Designing a nanobody against a bacterial NUDIX hydrolase

How does a protein hold on to a surface crowded with charges of both signs? At this site on a bacterial NUDIX hydrolase, glutamates and aspartates mix with arginines across a helix, nearby strands and glycine-containing loops. Charged groups are comfortable in water, so a binder must compensate for the water it displaces.

The target sequence: MAADHDPGALILAAGGIIEKASATGPLVALVFREGHNNQWSLPKGKQDPGETLLETACREVEEETGCRVRLTGFGGVTHYYHGRLPKVVLYWRMALVEDGNFTPSDEVQAVSWLPPAKAAARVAHEDERQLLCKIYKLKAQG

The starting nanobody: DVQLQESGGGLVQAGGSLRLSCAASGSLSSFKNVGWWRQAPGKEREFVARIFRSGHISLADSVKGRFTISIDSAENTLALQMNRLKPEDTAVYYCFARNSDIYWGQGTQVTVSS

Backbone model:
Amino acid sequence: MAADHDPGALILAAGGIIEKASATGPLVALVFREGHNNQWSLPKGKQDPGETLLETACREVEEETGCRVRLTGFGGVTHYYHGRLPKVVLYWRMALVEDGNFTPSDEVQAVSWLPPAKAAARVAHEDERQLLCKIYKLKAQG
Amino acid sequence: DVQLQESGGGLVQAGGSLRLSCAASGSLSSFKNVGWWRQAPGKEREFVARIFRSGHISLADSVKGRFTISIDSAENTLALQMNRLKPEDTAVYYCFARNSDIYWGQGTQVTVSS
């Protein structure tokens, strides 16, 4: 396997911050991942060969939430190391076009729509919390 | 393991039509999405079309308006109707089905002569 190690290698992933309107303001979608220590997170996943990162974001959002979406802008970036490989996740902001029939999968077991402040409090990862706080201009706690 | 088998490829004159079919050993409706990629000689494999479990269809810009993708649930087959074919559509066409892994068919050759 000539390409099993490349010191310049990078894991690229992409996801979405999906908004829908409600009577009390915008709601944001989170997904529940039982296999990742029962945590809530933004929908996201790794880039497939041949995809642009935008294509990855749209595919992963639809796969994980069942929702059809329209892009509204760039949301931001998170990153961390997975072993020796840096992993970078790009998030696009998206508007809900059509709420599909969600079906649990091996990766995602539930979808929840929350006001931004509640979504920021619910996500397991600090980087995702900070991203939501920046986008929705939420006050820092503590 | 899921097995995918393409059929319907062949030689066609520019402007003509072909219908590709993909038979699957497991239920196509159980995948996150199913679809087609293609690979032209000397080029990287490129996306053509997919159907998500939600029913939403996504097509590559280069084939919009000319290709149609569908699932026959009763026959458990995926189809790609290709109309107004151009020489640049010449490629090996691969059926795929995706969940935690990506499953590929062995490919079927489509050749469009001018």
């Amino acid at each position: 396997m000539a390409a099993d190690h490349d010191p310049g290698a990078l894991i690229l992933a992409a996801g979405g911050i999906i908004e829908k309107a409600s009577a009390t303001g915008p709601l944001v979608a989170l997904v529940f991942r039982e296999g990742h220590n029962n945590q809530w997170s933004l929908p996201k996943g790794k880039q497939d060969p041949g995809e642009t990162l935008l294509e990855t974001a749209c595919r992963e959002v639809e796969e994980e939430t069942g929702c059809r979406v329209r892009l509204t802008g760039f949301g931001g970036v998170t990153h961390y190391y997975h072993g020796r490989l840096p992993k970078v996740v790009l998030y696009w902001r998206m508007a809900l076009v059509e709420d599909g029939n969600f079906t649990p999968s091996d990766e995602v077991q539930a979808v929840s729509w929350l006001p931004p402040a509640k979504a920021a409090a619910r996500v397991a990862h600090e980087d995702e919390r900070q991203l939501l706080c920046k986008i929705y201009k939420l006050k820092a706690q503590g | 393991d899921v097995q995918l088998q393409e059929s319907g490829g062949g030689l066609v004159q520019a402007g003509g039509s072909l219908r590709l079919s993909c038979a699957a050993s497991g239920s196509l409706s159980s995948f996150k999405n199913v679809g087609w990629w293609r690979q032209a000689p000397g080029k990287e494999r490129e996306f053509v079309a997919r159907i998500f479990r939600s029913g939403h269809i996504s097509l590559a810009d280069s084939v919009k308006g000319r290709f149609t993708i569908s699932i026959d649930s009763a026959e458990n087959t995926l189809a790609l109707q290709m109309n107004r074919l151009k020489p640049e559509d010449t490629a090996v066409y691969y059926c795929f089905a995706r969940n935690s892994d990506i499953y590929w068919g062995q490919g079927t050759q489509v050749t469009v002569s001018s």

Residues are numbered sequentially along each chain, not by an antibody scheme. All structures and effects on binding here are computed, and none has been tested by experiment.

At the start, the binder's CDR1 loop meets target Glu63 through Lys32 and Asn33, while CDR2 covers target Arg59, Glu62, Glu63 and Arg68. Arg98 in CDR3 forms salt bridges with target Asp48, Glu60 and Glu63, and framework Trp37 rests on target Gly50. Each variant changes the template, meaning the best binder so far.

1. Does tryptophan in place of Arg50, with glutamine in place of Arg53, reduce binding to the target? Yes, predicted binding falls. In the template's CDR2, Arg50 lies against target Arg59 despite their like charges, and Arg53 grazes target Thr103 and Pro104. Removing that repulsion might seem helpful, but the variant has no reliably modeled position, so contacts cannot explain the loss.

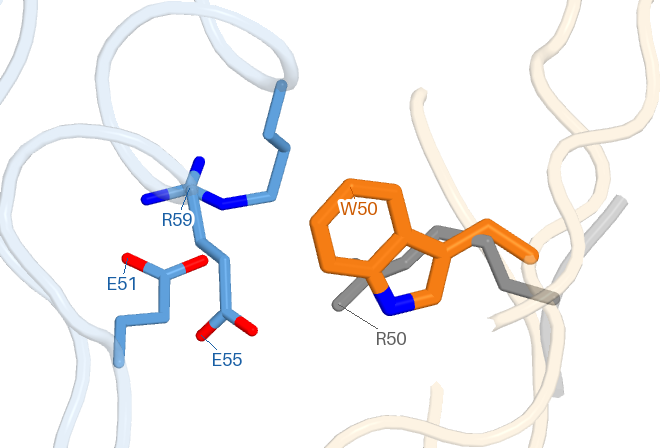
Tryptophan in place of Arg50 near target Glu51, Glu55 and Arg59, with the old side chain gray, the new one orange and target residues blue. Only one of the repeated predictions is pictured each time, with dashes for its possible hydrogen bonds; the description keeps to bonds found in a majority of the models.

2. Would tryptophan in place of Asn33, tyrosine in place of His56 and lysine in place of Ile102 tighten or loosen the grip? Loosen it greatly, by prediction. Asn33 and His56 hydrogen-bond to target Glu63 and Glu62 respectively, while Ile102 in CDR3 only brushes target Asp48. Larger rings may disrupt those bonds, but the variant's placement is too uncertain to tell.

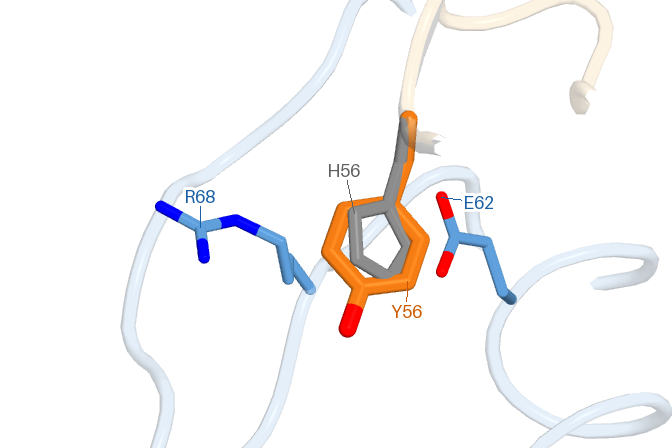
Tyrosine in place of His56, overlaid on the template's pose beside target Glu62 and Arg68.

3. Is the variant with phenylalanine in place of His56, threonine in place of Ile57 and aspartate in place of Ser58 a gain, a loss or neutral for binding? A large predicted gain, and it becomes the template. Phe56 gives up histidine's hydrogen bond to target Glu62 but extends its packing from target Glu62 and Arg68 to Glu98 and Gly100. Its CDR2 neighbors, previously without lasting contacts, now engage target Arg68, Thr57 by a backbone hydrogen bond and Asp58 by a salt bridge. Binder Arg53 also gains a bond to the backbone of target Pro104, and binder Ser54 meets target Gly66. Surrounding the target arginine plausibly helps, though no single change can take the credit.

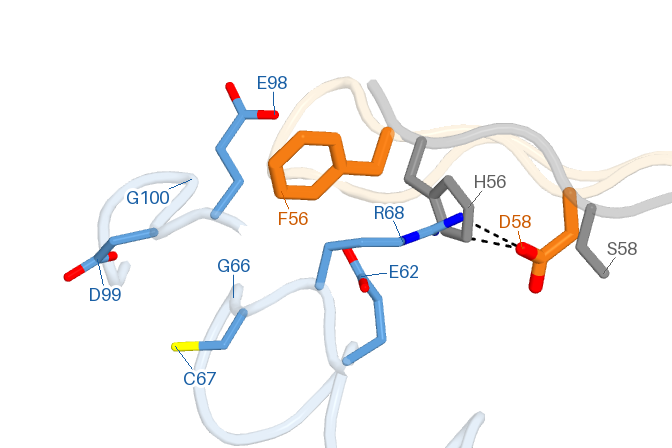
Phenylalanine in place of His56 and aspartate in place of Ser58, with target Glu62, Arg68, Glu98 and Gly100.

4. With arginine in place of Thr57, is binding stronger or weaker? Neither; it is predicted to be about equal, and the template keeps threonine. Both residues make the backbone hydrogen bond to target Arg68, which suggests that the side chain matters little here.

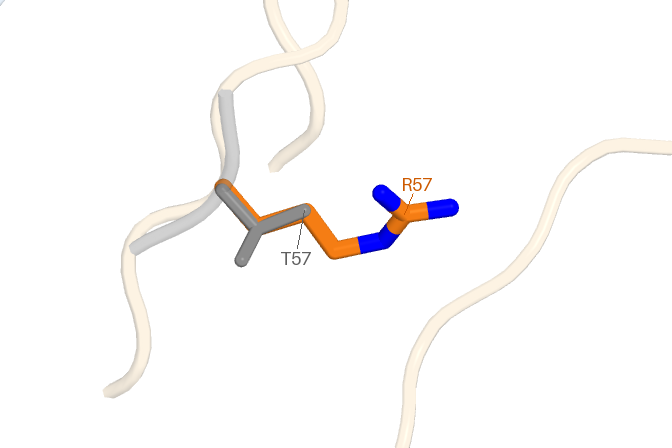
Arginine in place of Thr57, with no target residue close enough to draw.

5. Do tyrosine in place of Arg50, leucine in place of Arg53 and valine in place of Phe56 reduce binding? Yes, the computed drop is large. The changes remove the arginine beside target Arg59, the arginine touching target Thr103 and Pro104, and the ring against target Arg68. No dependable arrangement emerges for the variant, and the cost of each change is unknown.

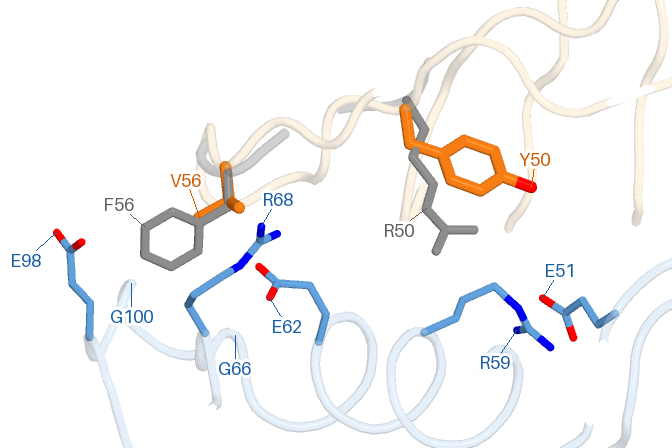
Valine in place of Phe56 and tyrosine in place of Arg50, overlaid on the template's pose near target Arg59, Glu62 and Arg68.

6. Would asparagine in place of Phe56 tighten or loosen the grip? Loosen it, the model predicts. Asn56 hydrogen-bonds to target Glu62 and the backbone of target Gly66, and still touches target Arg68. However, it does not reach target Glu98 or Gly100, and binder Ser54 loses its contact with target Gly66. The ring's coverage seems worth more than hydrogen bonds that water could also supply.

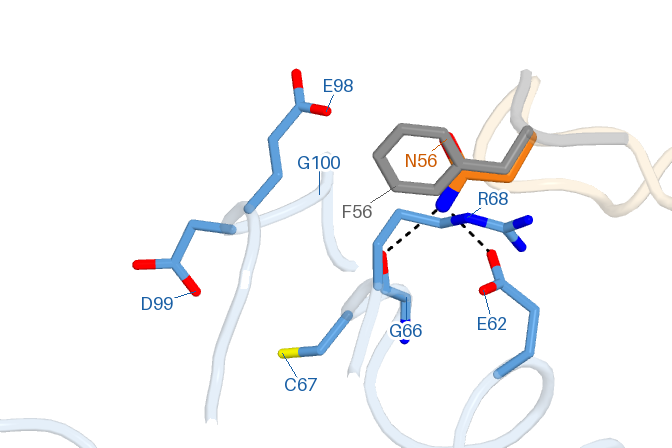
Asparagine in place of Phe56, with target Glu62, Gly66, Arg68, Glu98 and Gly100.

7. Does tyrosine in place of Phe52 count as a gain, a loss or neutral? A predicted gain, and it is carried into the template. This CDR2 ring already lies on Glu62 and Glu63 of the target helix, and as tyrosine it also contacts target Arg59. The hydroxyl probably adds reach and suits the charged surroundings while preserving the ring's fit.

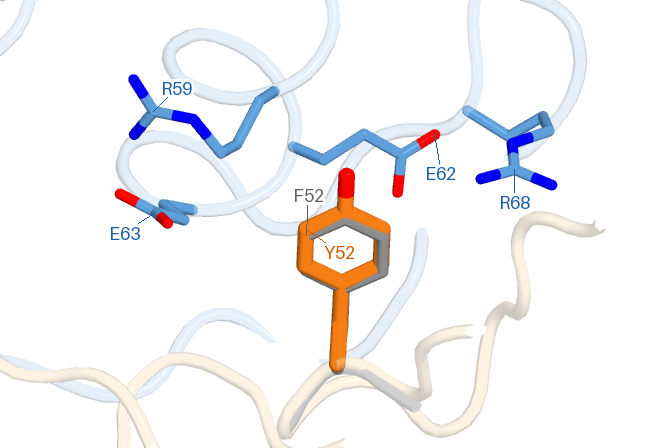
Tyrosine in place of Phe52, with target Arg59, Glu62 and Glu63.

8. With alanine in place of Tyr52 and histidine in place of Arg98, is binding stronger or weaker? Much weaker in the prediction. Alanine removes the ring from the target helix, and histidine, shorter and mostly uncharged, is unlikely to reproduce arginine's salt bridges to target Asp48, Glu60 and Glu63. Either could be responsible, and the variant cannot be placed with confidence.

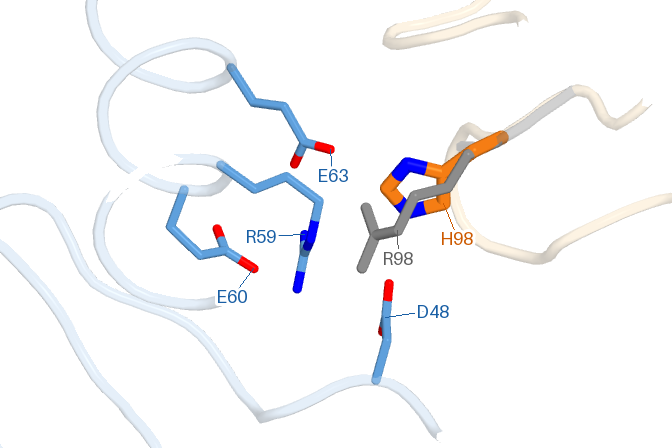
Histidine in place of Arg98, overlaid on the template's pose among target Asp48, Arg59, Glu60 and Glu63.

9. Does isoleucine in place of Tyr52 reduce binding? Yes, modeled binding falls sharply. Ile52 still touches target Glu62 and Glu63 but misses Arg59, and binder Arg98 loses its salt bridge to target Glu63. New contacts elsewhere, from binder Trp37, Arg50 and Phe96 to target Pro49, Glu51 and Asp48 respectively, do not compensate. A branched side chain may seat the binder differently than a flat ring does.

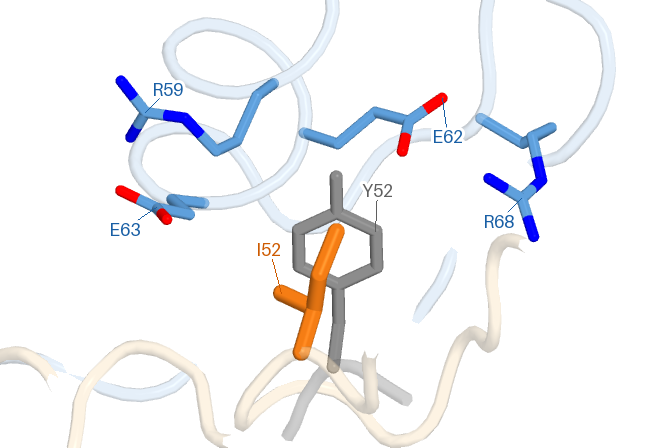
Isoleucine in place of Tyr52, with target Arg59, Glu62 and Glu63.

10. Would tyrosine in place of Lys32, tryptophan in place of Tyr52 and leucine in place of Ile102 tighten or loosen the grip? Loosen it greatly, as computed. Position 32 stays on target Glu63 but trades a salt bridge with target Glu107 for contact with Ser105. Trp52 touches the same helix residues as tyrosine, and Leu102 has no lasting contact. Binder Arg50 leaves target Arg59, while binder Arg53 and Ser54 gain bonds to the backbone of target Thr103 and Asn101. The lost salt bridge or a shift around the bulkier ring could account for the decline.

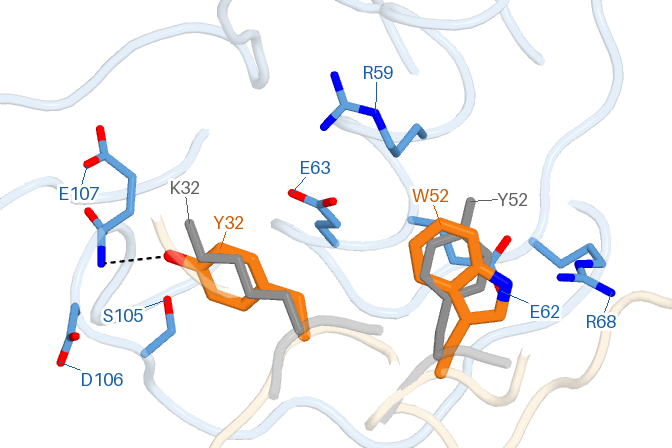
Tryptophan in place of Tyr52 and tyrosine in place of Lys32, with target Arg59, Glu62, Glu63, Ser105 and Glu107.

11. Is tyrosine in place of Arg53, with leucine in place of Phe56, a gain, a loss or neutral? A predicted loss. Tyr53 gives up arginine's bond to target Pro104, bonds to the backbone of target Glu63, and lies against target Glu63, Phe102 and Thr103. Leu56 keeps contact with target Cys67 and Arg68 but loses Glu98 and Gly100. Packing thus grows at one position and shrinks at the other, and this variant alone cannot separate the effects.

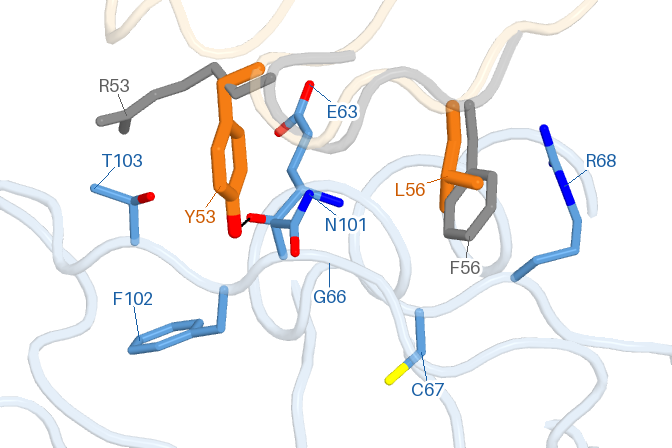
Leucine in place of Phe56 and tyrosine in place of Arg53, with target Glu63, Cys67, Arg68, Phe102 and Thr103.

12. With only tyrosine in place of Arg53, is binding stronger or weaker? Neither; the prediction is about equal, so the template is unchanged. Tyr53 bonds to the backbone of target Glu63 and Gly66 and packs against target Glu63, Phe102 and Thr103, apparently an even trade for arginine's contacts. That points to Leu56 as the likely cause of the previous loss.

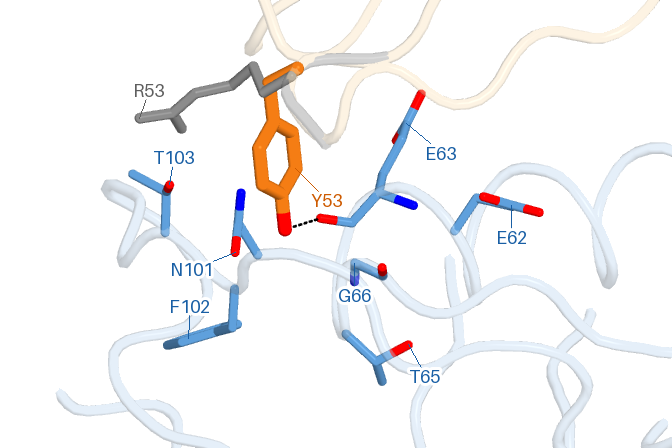
Tyrosine in place of Arg53, with target Glu63, Gly66, Phe102 and Thr103.

13. Do histidine in place of Tyr52 and tryptophan in place of Ser54 reduce binding? Yes, by a wide predicted margin. His52 hydrogen-bonds to target Glu62 but lacks tyrosine's packing along the helix. Trp54 bonds to the backbone of target Glu62 and reaches beyond target Gly66 to Asn101 and Phe102, while binder Arg53 exchanges packing for hydrogen bonds at target Thr103. The lost helix packing may outweigh these additions, though bulk at position 54 could also hurt.

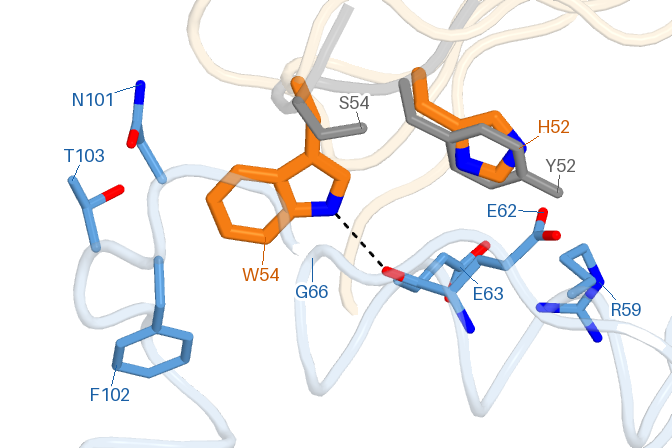
Tryptophan in place of Ser54 and histidine in place of Tyr52, with target Glu62, Gly66, Asn101 and Phe102.

14. Would histidine in place of Asn33 tighten or loosen the grip? It is expected to loosen it. His33 keeps the hydrogen bond to target Glu63 and adds contact with target Arg59, while binder Phe56 picks up target Gly66. These contacts do not explain the decline.

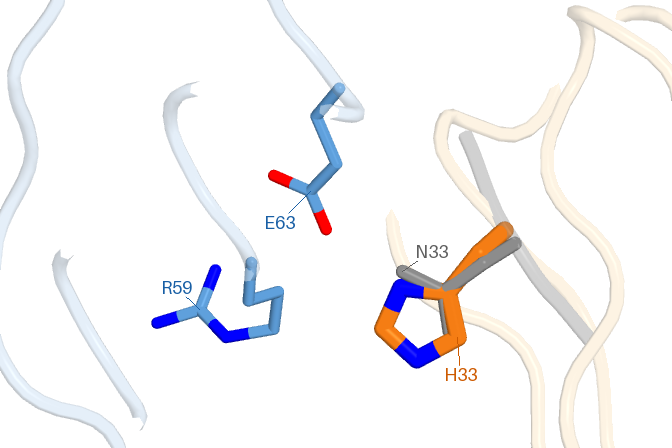
Histidine in place of Asn33, with target Arg59 and Glu63.

15. Do arginine in place of Tyr52, tyrosine in place of Arg53 and lysine in place of Phe56 add up to a gain, a loss or no difference? A large computed loss. The template's rings on the target helix and beside target Arg68 both become flexible, positive chains. These might suit the nearby glutamates but could be repelled by target Arg59 and Arg68. With no trustworthy model of the complex, that remains an inference.

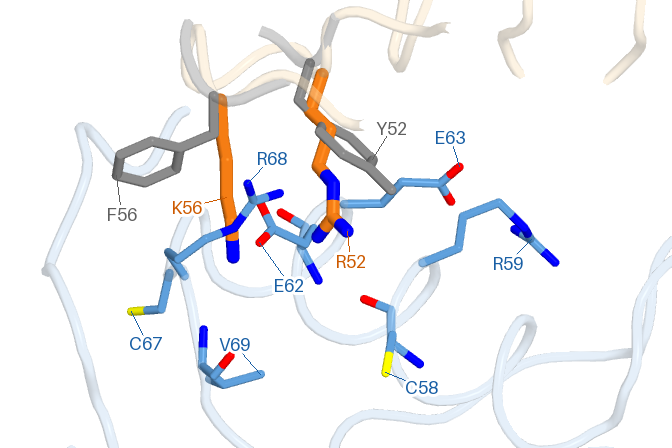
Lysine in place of Phe56 and arginine in place of Tyr52, overlaid on the template's pose near target Arg59, Glu62, Glu63 and Arg68.

16. With tyrosine in place of Arg53 and threonine in place of Ser54, is binding stronger or weaker? Stronger, by prediction, and both changes enter the template. Tyr53 makes the same contacts as in variant 12, and Thr54 keeps serine's contact with target Gly66 while adding Gly100. Since tyrosine alone is neutral, threonine's extra methyl group probably supplies the improvement by fitting against the glycines, at least when Tyr53 is present.

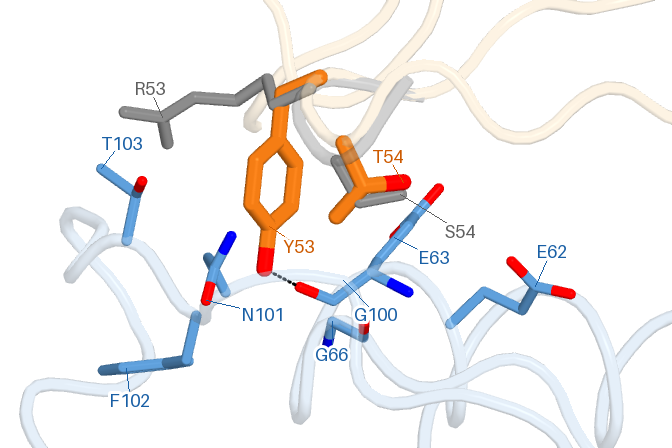
Tyrosine in place of Arg53 and threonine in place of Ser54, with target Glu63, Gly66, Gly100 and Phe102.

17. Do proline in place of Tyr53 and alanine in place of Ser100 reduce binding? Yes, predicted binding drops. Pro53 makes no lasting contact, forfeiting tyrosine's bonds to the target backbone and its packing against target Glu63, Phe102 and Thr103. Binder position 100, in CDR3, only skims target Asp106 with either residue, so proline is the likelier cause.

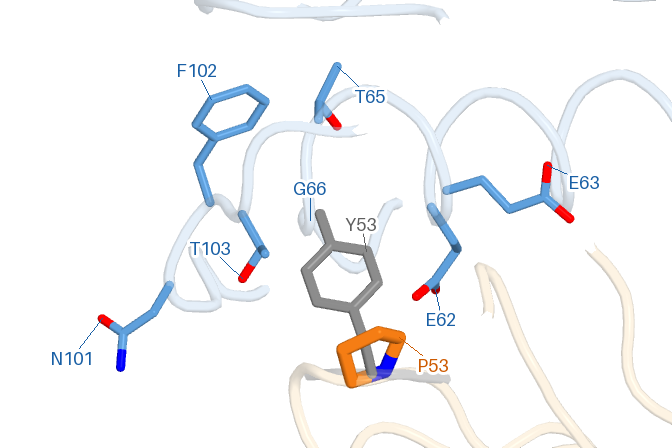
Proline in place of Tyr53, with target Glu63, Gly66, Phe102 and Thr103.

18. Would arginine in place of Lys32, arginine in place of Tyr53 and tryptophan in place of Phe56 tighten or loosen the grip? Loosen it greatly, according to the model. Arg32 adds salt bridges to target Glu63, Asp106 and Glu107, and Arg53 turns from the target helix toward Thr103, Pro104 and Ser105. Trp56 keeps phenylalanine's partners and adds target Glu62, Gly66 and Cys67. Tyrosine's bonds are lost and binder Trp37 leaves target Gly50, but given the additions, the contacts do not readily explain so large a drop.

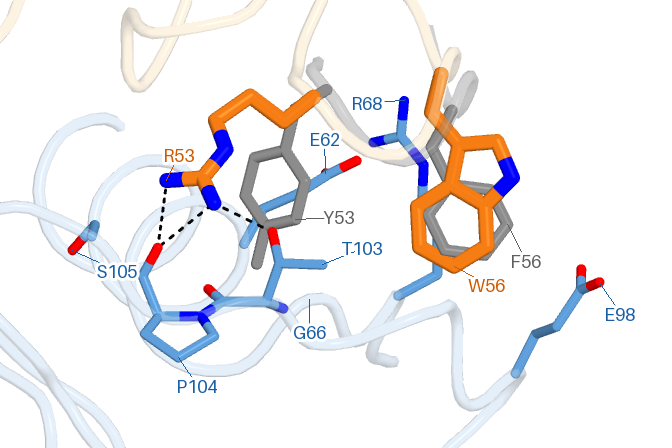
Tryptophan in place of Phe56 and arginine in place of Tyr53, with target Glu62, Arg68, Glu98, Thr103 and Pro104.

The best design is variant 16, predicted to bind far better than the start. It carries Tyr52, Tyr53, Thr54, Phe56, Thr57 and Asp58, all in CDR2.

Its sequence: DVQLQESGGGLVQAGGSLRLSCAASGSLSSFKNVGWWRQAPGKEREFVARIYYTGFTDLADSVKGRFTISIDSAENTLALQMNRLKPEDTAVYYCFARNSDIYWGQGTQVTVSS

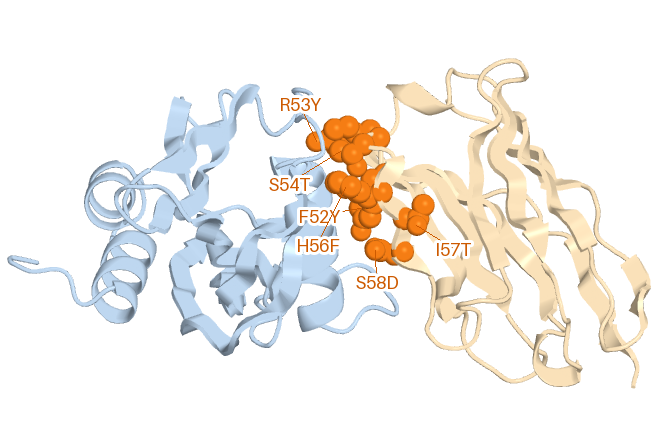
The final complex, with the target pale blue, the binder pale orange and side chains that differ from the start as orange spheres.

What, then, does this target want from a binder? The predictions favor well-fitted aromatic rings with charged partners alongside. Tyrosine is preferred at binder position 52, across target Arg59, Glu62 and Glu63, and phenylalanine at 56, against target Arg68, Glu98 and Gly100. Target Arg68 is also met by binder Asp58 and by a backbone bond from position 57, where threonine and arginine serve about equally. Threonine at 54, paired with tyrosine at 53, suits the target's glycine-containing loops. The favored binder retains Asn33 for target Glu63 and Arg98 for the acidic cluster. It also keeps Lys32 and Arg50, although these and Arg98 are only ever replaced alongside other changes.

The predictions argue against isoleucine at 52, asparagine or leucine at 56, histidine at 33 and probably proline at 53. Combinations that put tryptophan or a positive charge at 52 or 56 also fare poorly. Extra hydrogen bonds and salt bridges do not by themselves improve predicted binding, especially when they come at the expense of a ring that already fits.